Designing an antibody against the exodeoxyribonuclease 7 small subunit

How does an antibody grip helices on which greasy side chains lie beside charged ones? Covering leucine and methionine is usually favorable, but taking water away from glutamate has a cost. That is the problem posed by our target, the exodeoxyribonuclease 7 small subunit from Betaproteobacteria. Every outcome here is computed from predicted structures, and nothing is measured.

The target: MDDPPITDMKFEAALAELEAIVHGMEDGKLDLEASIAAYRRGQELMKHCQRQLADAEQQVRVLENGQFRDVDPDSLDDR

The starting antibody Fv: VH: EVQLLESGGGLVQPGGSLRLSCAASGFLFRYYEMSWVRQAPGKGLEWVSAISKSGGSTYYADSVKGRFTISRDNSKNTLYLQMNSLRAEDTAVYYCAKQPFLMKFFDFWGQGTLVTVSS VL: DIVMTQSPDSLAVSLGERATINCKSSQSPLSPFFGQDILAWYQQKPGQPPKLLIYWASDRASGVPDRFSGSGSGTDFTLTISSLQAEDVAVYYCQQYYKNIFTFGQGTKVEIK

This is the structural model for those sequences.
Amino acid sequence: MDDPPITDMKFEAALAELEAIVHGMEDGKLDLEASIAAYRRGQELMKHCQRQLADAEQQVRVLENGQFRDVDPDSLDDR
Amino acid sequence: EVQLLESGGGLVQPGGSLRLSCAASGFLFRYYEMSWVRQAPGKGLEWVSAISKSGGSTYYADSVKGRFTISRDNSKNTLYLQMNSLRAEDTAVYYCAKQPFLMKFFDFWGQGTLVTVSS
Amino acid sequence: DIVMTQSPDSLAVSLGERATINCKSSQSPLSPFFGQDILAWYQQKPGQPPKLLIYWASDRASGVPDRFSGSGSGTDFTLTISSLQAEDVAVYYCQQYYKNIFTFGQGTKVEIK
Repeated sequence: MDDPPITDMKFEAALAELEAIVHGMEDGKLDLEASIAAYRRGQELMKHCQRQLADAEQQVRVLENGQFRDVDPDSLDDR
Repeated sequence: EVQLLESGGGLVQPGGSLRLSCAASGFLFRYYEMSWVRQAPGKGLEWVSAISKSGGSTYYADSVKGRFTISRDNSKNTLYLQMNSLRAEDTAVYYCAKQPFLMKFFDFWGQGTLVTVSS
Repeated sequence: DIVMTQSPDSLAVSLGERATINCKSSQSPLSPFFGQDILAWYQQKPGQPPKLLIYWASDRASGVPDRFSGSGSGTDFTLTISSLQAEDVAVYYCQQYYKNIFTFGQGTKVEIK
């Protein structure tokens, strides 16, 4: 069964796979090749989940503070 | 900004019970593991308990197992600690502590709530 | 049971001088997945909650001045304050995680000589 590209994964599915990888590596039962593969996949999943979570939390901050309050027009060079 | 606000501390007699609450804001609470950490007057830090994101897994220091129960309500962004069969050695400031996403550190702490167990 | 021992218990250092705090654990805190030590340092000033200084043994938390650095591996770790400032007077704690248990060192009080 081929894994979907990480960029297409929903957050909850990506998180579930990441947690399984972390748990499996902590058990210490993978051979070297499997451990390297799990590590690489897990690192990509981690970055994906962290990015999505950070984006969602930033949007909550904007809504709580009123839209456009967190953007200083003078700090944007390409206006 | 991340805020953690503990409440529910107070004076209680040995054998009594107390329930602590921690109101969380400034982050998506349901995606973070949480802990309680306590500090007896003039003493060091002692980890008390931790809870998984969903609340499905809970962990306790040996000193409190069987007496304390950690829980959370993700719809209310609130962490709880139910403390039963309290003893004098449970006297401490109790901190609510947040762990970063999937990490085992405490990046934000509340101000703490004092629990005093005394006759 | 995991034991974390800090040394010294207290330390007096002149302003602008180096302060060094050691933390030794009975158990390596290395994470297989992260490839890093689950080892943190906290600063606590009187009447305040602890503040995270260092995580992954050597990474500074946001807003922490670069005079604070962490080092070490295996079971031996060090927090260094390269040039002690007046506001650095505090108690410092190391902390690790292993198999669902968090453990703190006993703390090291840093004072100005």

Numbering is sequential along each chain. At the start, heavy-chain L28, Y31 and Y32 in CDR-H1 gather around target L53. Heavy-chain F101 and L102 in CDR-H3 share target L15, and light-chain F33 in CDR-L1 lies against the patch around target M25. This design is our first running best.

Which label fits light-chain F33G: beneficial, detrimental or neutral?

Prediction: Detrimental. The phenylalanine covers target I21, V22, M25, G42 and Q43. Glycine has no side chain to offer, and the mutant cannot be placed reliably on the target, which suggests that the ring is an anchor.

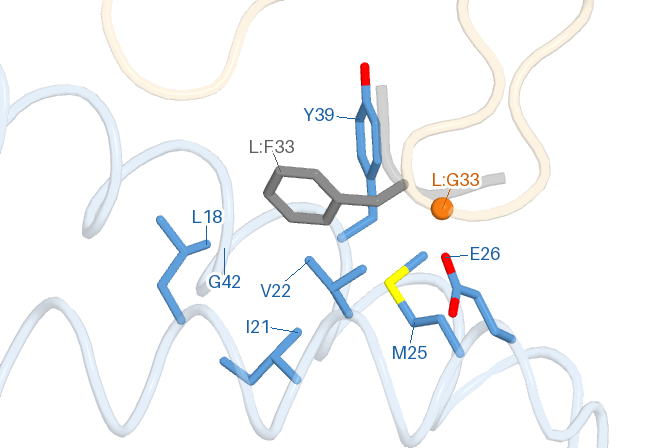
Light-chain F33G, with the old side chain gray, the new residue orange, and target residues including V22 and M25 blue. The close-ups each come from a single predicted structure, whose polar contacts are dashed; the description keeps to bonds found in a majority of the models.

Hypothetically, would heavy-chain L28V and Y32W make binding worse or better?

Prediction: Worse. Valine gives up leucine's packing on target L53, A56 and E57 and its backbone hydrogen bond to E57. Tryptophan keeps target L53 but loses tyrosine's bond to E57, and heavy-chain Y31 loses its bond to target E12. Either mutation could be responsible.

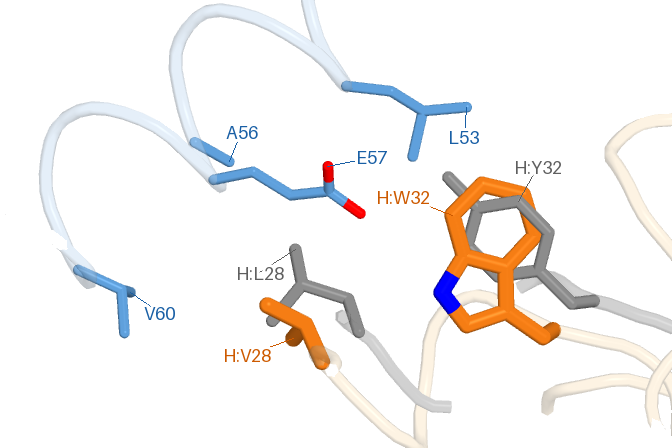
Heavy-chain L28V and Y32W beside target L53, A56 and E57.

So if I introduce heavy-chain Y31T and light-chain F34L, does binding go down?

Prediction: Yes, it drops sharply. The tyrosine rests on target F11 and L53 and hydrogen-bonds to E12, while the phenylalanine meets target M46. With both rings gone, no dependable complex emerges, perhaps because the smaller replacements fall short.

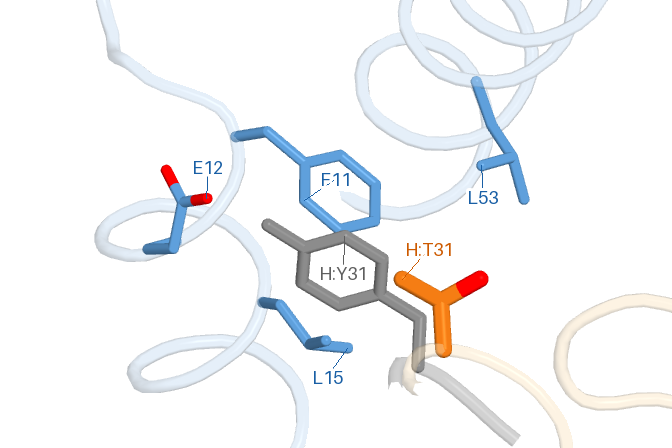
Heavy-chain Y31T beside target F11, E12 and L53.

What affinity change do we expect from heavy-chain F27Y, Y31S and Y32F with light-chain P32L?

Prediction: A decrease. Heavy-chain position 27 loses its faint touch on target E57, the serine only grazes target F11 and L53, and the leucine only grazes target M25. The new phenylalanine keeps target L53. Hydrogen bonds to target E12 and E57 and a salt bridge to E19 disappear, so the damage looks widely spread.

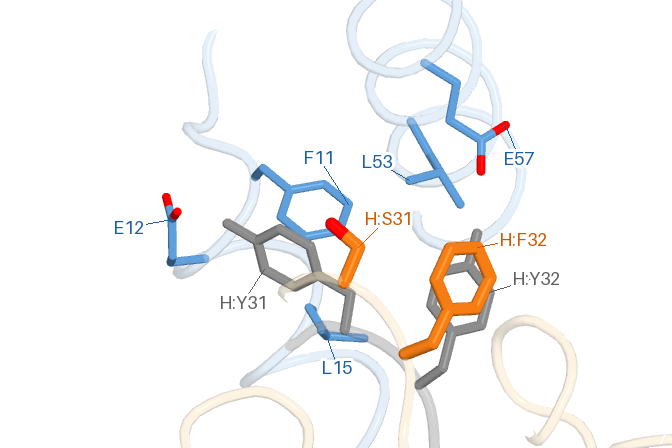
Heavy-chain Y31S and Y32F beside target E12, L53 and E57.

Would a mutant with heavy-chain Q99L and M103Q plus light-chain D59T and Y98G outcompete the running best?

Prediction: Plausibly not; they look evenly matched. Of these positions, only heavy-chain 103 reaches the target, brushing its M46 before and after. A few contacts appear elsewhere without clear benefit, and we keep the starting design.

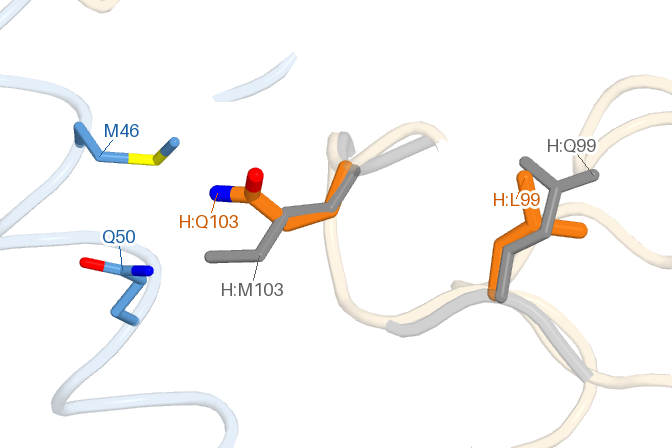
Heavy-chain M103Q and Q99L with target M46 and Q50.

Is heavy-chain L28F together with Y32D beneficial, detrimental or neutral?

Prediction: Strongly detrimental. Both original residues contact target L53 and E57, and the mutant finds no convincing placement. Aspartate may repel that glutamate, or phenylalanine may fit poorly where leucine sat; we cannot separate the two.

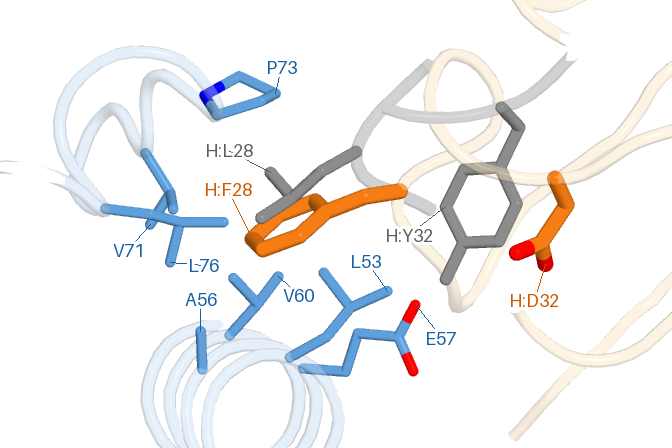
Heavy-chain L28F and Y32D beside target L53, E57 and V60.

Suppose we make heavy-chain K53S: is binding worse or better?

Prediction: Better. In CDR-H2, lysine leans on target L15 and forms a salt bridge with E19. Serine instead hydrogen-bonds to that glutamate through both side chain and backbone. Short, close bonds may be worth more here than a flexible charge pair. This mutant becomes the running best.

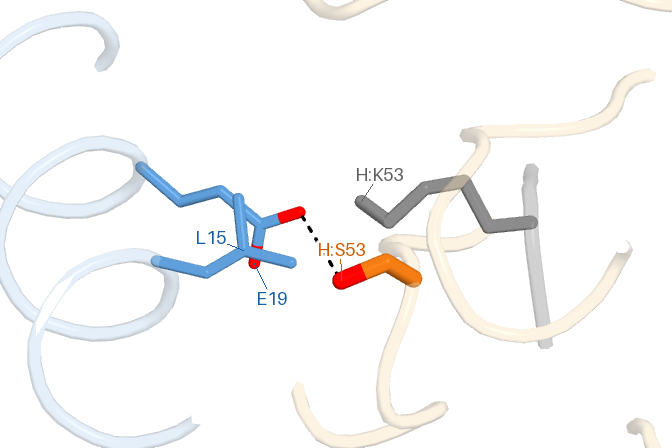
Heavy-chain K53S beside target L15 and E19.

If I now introduce heavy-chain E33N with light-chain S31L, F33L and F34G, does binding go down?

Prediction: Yes, it drops steeply. The glutamate hydrogen-bonds to target H23 and the serine to target E26. Light-chain F33 covers the patch around target M25, while light-chain F34 makes only glancing contacts. The mutant has no trustworthy bound structure, so no single loss can take the blame.

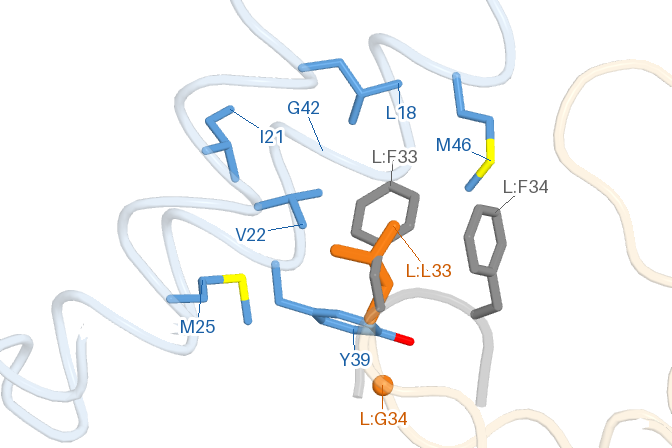
Light-chain F33L and F34G beside target V22, M25 and M46.

What is the expected affinity change for heavy-chain Y31H and Y59K with light-chain S31D and P32K?

Prediction: A large decrease. The first three original residues hydrogen-bond to target E12, H23 and E26 respectively, and the proline rests on target M25 and E26. The new arrangement is uncertain, though aspartate beside target E26 is a plausible liability.

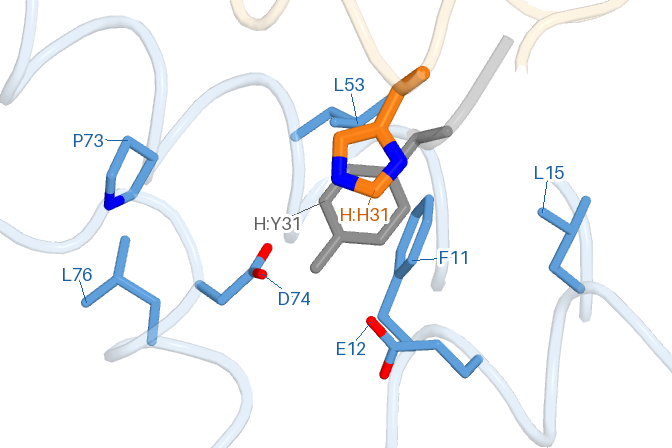
Heavy-chain Y31H beside target F11, E12 and L15.

Would a mutant carrying light-chain F33A and N100E outcompete the running best?

Prediction: No, plausibly it would lose badly. Alanine retains only target V22 and M25 from the ring's broad patch. In CDR-L3, glutamate loses asparagine's slight contact with target H23 and D27. The antibody shifts, and heavy-chain S53 loses a hydrogen bond to target E19.

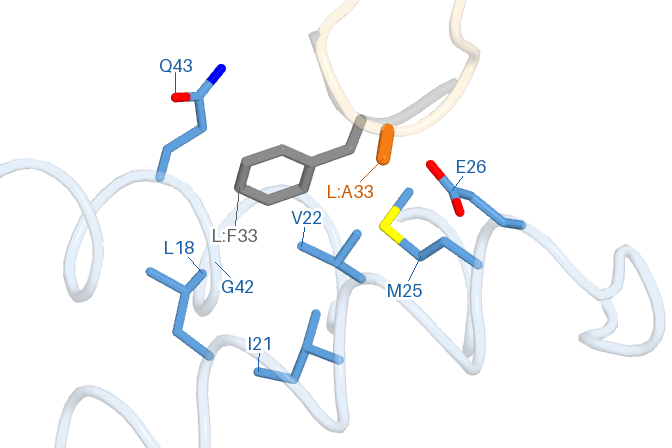
Light-chain F33A beside target V22, M25 and Q43.

Which label would you give heavy-chain F101I with light-chain F33Q: beneficial, detrimental or neutral?

Prediction: Highly detrimental. The heavy-chain ring sits against target L15, M46, C49, Q50 and L53, and the light-chain ring against the patch around target M25. No credible complex remains, possibly because two broad hydrophobic contacts are disturbed at once.

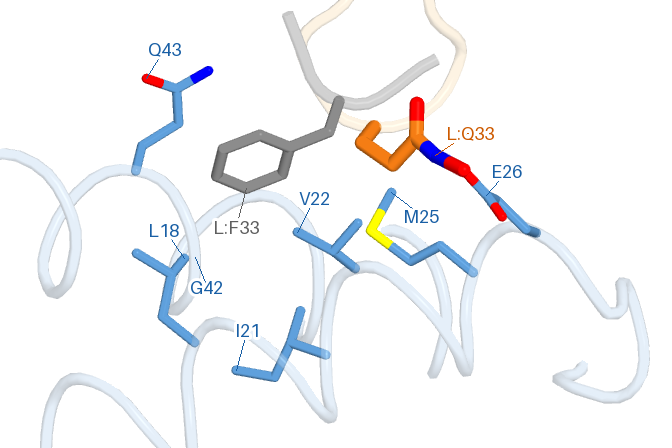
Light-chain F33Q beside target I21, V22 and M25.

Would heavy-chain L102I with light-chain Y98L make this a worse binder or a better one?

Prediction: Better. Isoleucine keeps target L18 and E19 but lets go of L15 and M46, and light-chain position 98 makes no lasting contact either way. Light-chain F33 picks up target M46, and light-chain N100 settles against target H23. These exchanges do not clearly explain the gain. Both mutations carry forward.

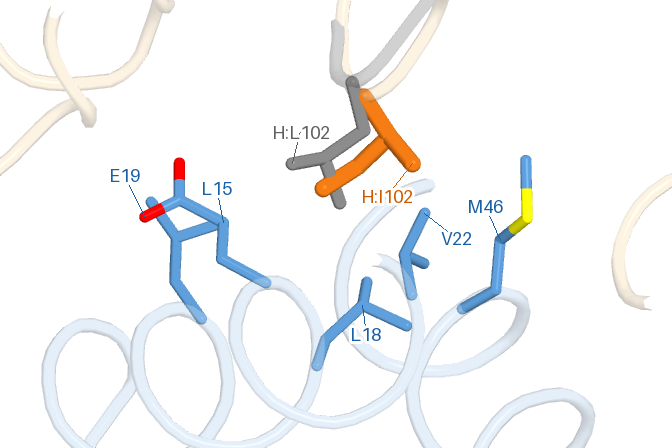
Heavy-chain L102I beside target L15, L18, E19 and M46.

So if I add heavy-chain E33Q, F101Y and M103Q with light-chain P32I, does binding go down?

Prediction: No, it goes up. Heavy-chain Q33 stays against target E19 without the like charge. Tyrosine keeps target C49, Q50 and L53, trades L15 for L18, and hydrogen-bonds to the target backbone at M46 and Q50. Heavy-chain Q103 has no stable contact, and isoleucine touches target M25 and E26 more lightly than proline. Charge relief and the new bonds are plausible causes, though neither is isolated. All four mutations join the running best.

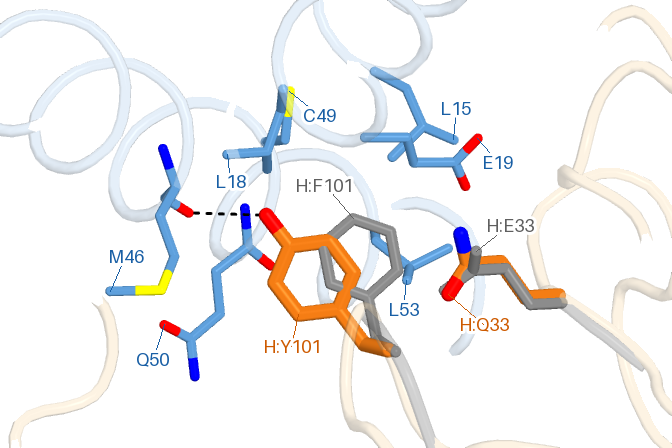
Heavy-chain F101Y and E33Q beside target E19, M46 and Q50.

What affinity change should we expect from heavy-chain Y32W alone?

Prediction: A decrease. Tryptophan lies against target L53 and E57, but tyrosine's hydrogen bond to E57 is gone. A larger ring apparently cannot make up for a well-placed hydroxyl.

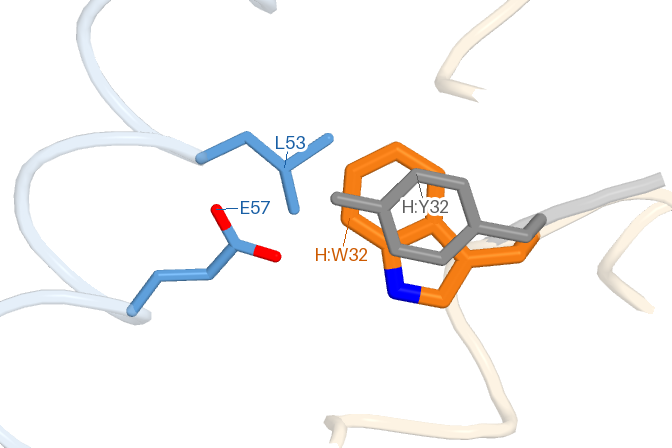
Heavy-chain Y32W beside target L53 and E57.

Would light-chain N100K outcompete the running best?

Prediction: No, plausibly it would lose by a wide margin. Asparagine hydrogen-bonds to both the side chain and backbone of target H23 and touches E26. Lysine merely rests on that histidine, and heavy-chain contacts with target L18 and E19 are lost too. Hydrogen-bond geometry seems to matter more here than positive charge.

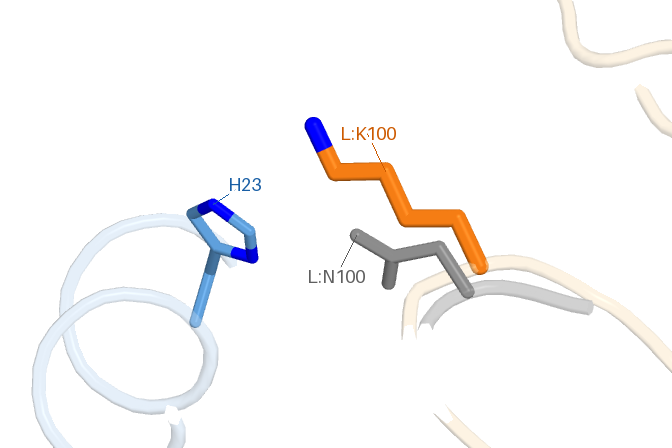
Light-chain N100K beside target H23, with the old binder laid onto the new pose.

Is heavy-chain Y31L beneficial, detrimental or neutral?

Prediction: Detrimental. Leucine preserves the packing on target F11, L15 and L53 but neither touches nor bonds to E12. Tyrosine probably suits this spot because it serves both the greasy patch and its acidic neighbor.

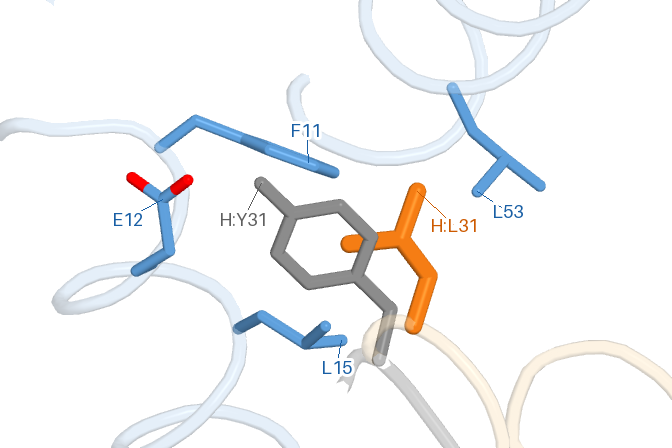
Heavy-chain Y31L beside target F11, E12, L15 and L53.

Hypothetically, would heavy-chain L28Y, S52T and I102L with light-chain S31Y make binding worse or better?

Prediction: Far worse. Beforehand, heavy-chain L28 lies on target A56, E57 and V60, heavy-chain S52 skims target E19, heavy-chain I102 meets target L18 and M46, and light-chain S31 bonds to target E26. Afterward, the placement is unreliable. Crowding by the new tyrosines is one possible reason.

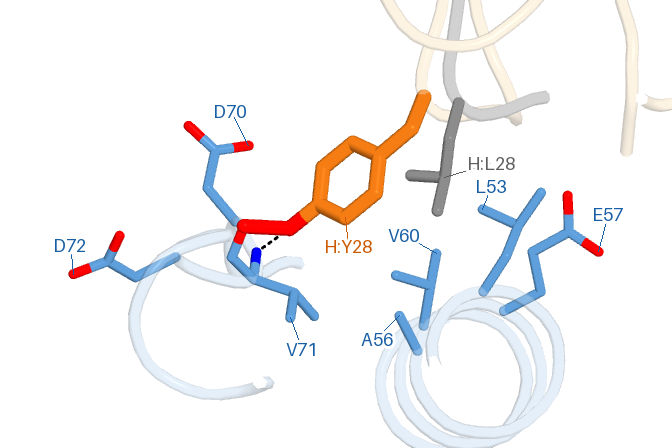
Heavy-chain L28Y beside target A56, E57 and V60.

If I introduce light-chain I32L and N100D, does binding go down?

Prediction: Yes, it drops sharply. Leucine, like isoleucine, only brushes target M25 and Y39. Aspartate keeps a bond to the side chain of target H23 but loses the one to its backbone, and light-chain Y97 replaces light-chain S31 in bonding to target E26. The likely trouble is exchanging a hydrogen-bond donor for a negative charge near target acids, though that mutation is not tested alone.

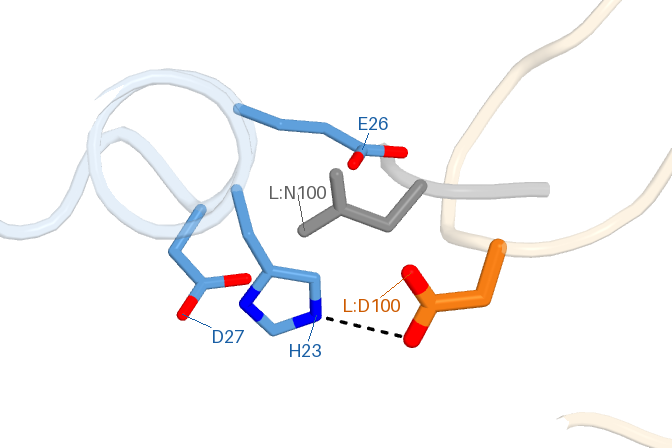
Light-chain N100D beside target H23, E26 and D27.

The best design overall carries heavy-chain E33Q, K53S, F101Y, L102I and M103Q with light-chain P32I and Y98L. Its interface is modelled with confidence, and it is predicted to bind far better than the start.

Its sequence: VH: EVQLLESGGGLVQPGGSLRLSCAASGFLFRYYQMSWVRQAPGKGLEWVSAISSSGGSTYYADSVKGRFTISRDNSKNTLYLQMNSLRAEDTAVYYCAKQPYIQKFFDFWGQGTLVTVSS VL: DIVMTQSPDSLAVSLGERATINCKSSQSPLSIFFGQDILAWYQQKPGQPPKLLIYWASDRASGVPDRFSGSGSGTDFTLTISSLQAEDVAVYYCQQYLKNIFTFGQGTKVEIK

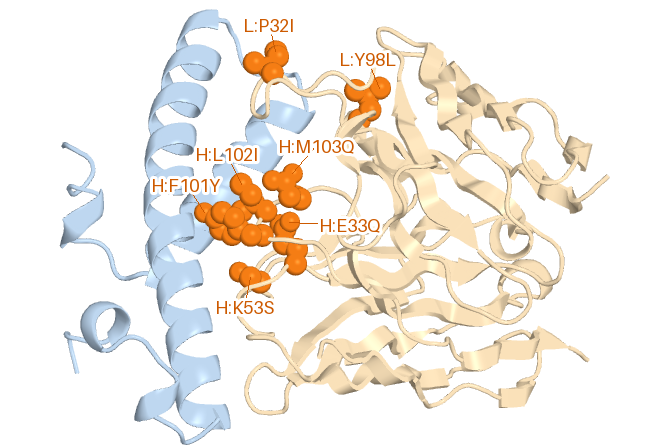
The final complex, with the target pale blue, the binder pale orange, and side chains that differ from the start as orange spheres.

So what does this target want? On its hydrophobic surface, the predictions favor phenylalanine at light-chain 33 over target V22 and M25. They also favor heavy-chain Y101 near target C49 and Q50, heavy-chain I102 on target L18, and heavy-chain L28 near target A56, although those three are judged only alongside other mutations.

At the polar edges, they favor neutral hydrogen-bond donors: heavy-chain Y31 and Y32 for target E12 and E57, heavy-chain S53 for target E19, and light-chain N100 for target H23. With less certainty, they favor light-chain S31 beside target E26 and an uncharged heavy-chain Q33 beside target E19. They argue against shrinking light-chain F33, replacing either CDR-H1 tyrosine, or putting a charge of either sign at light-chain 100.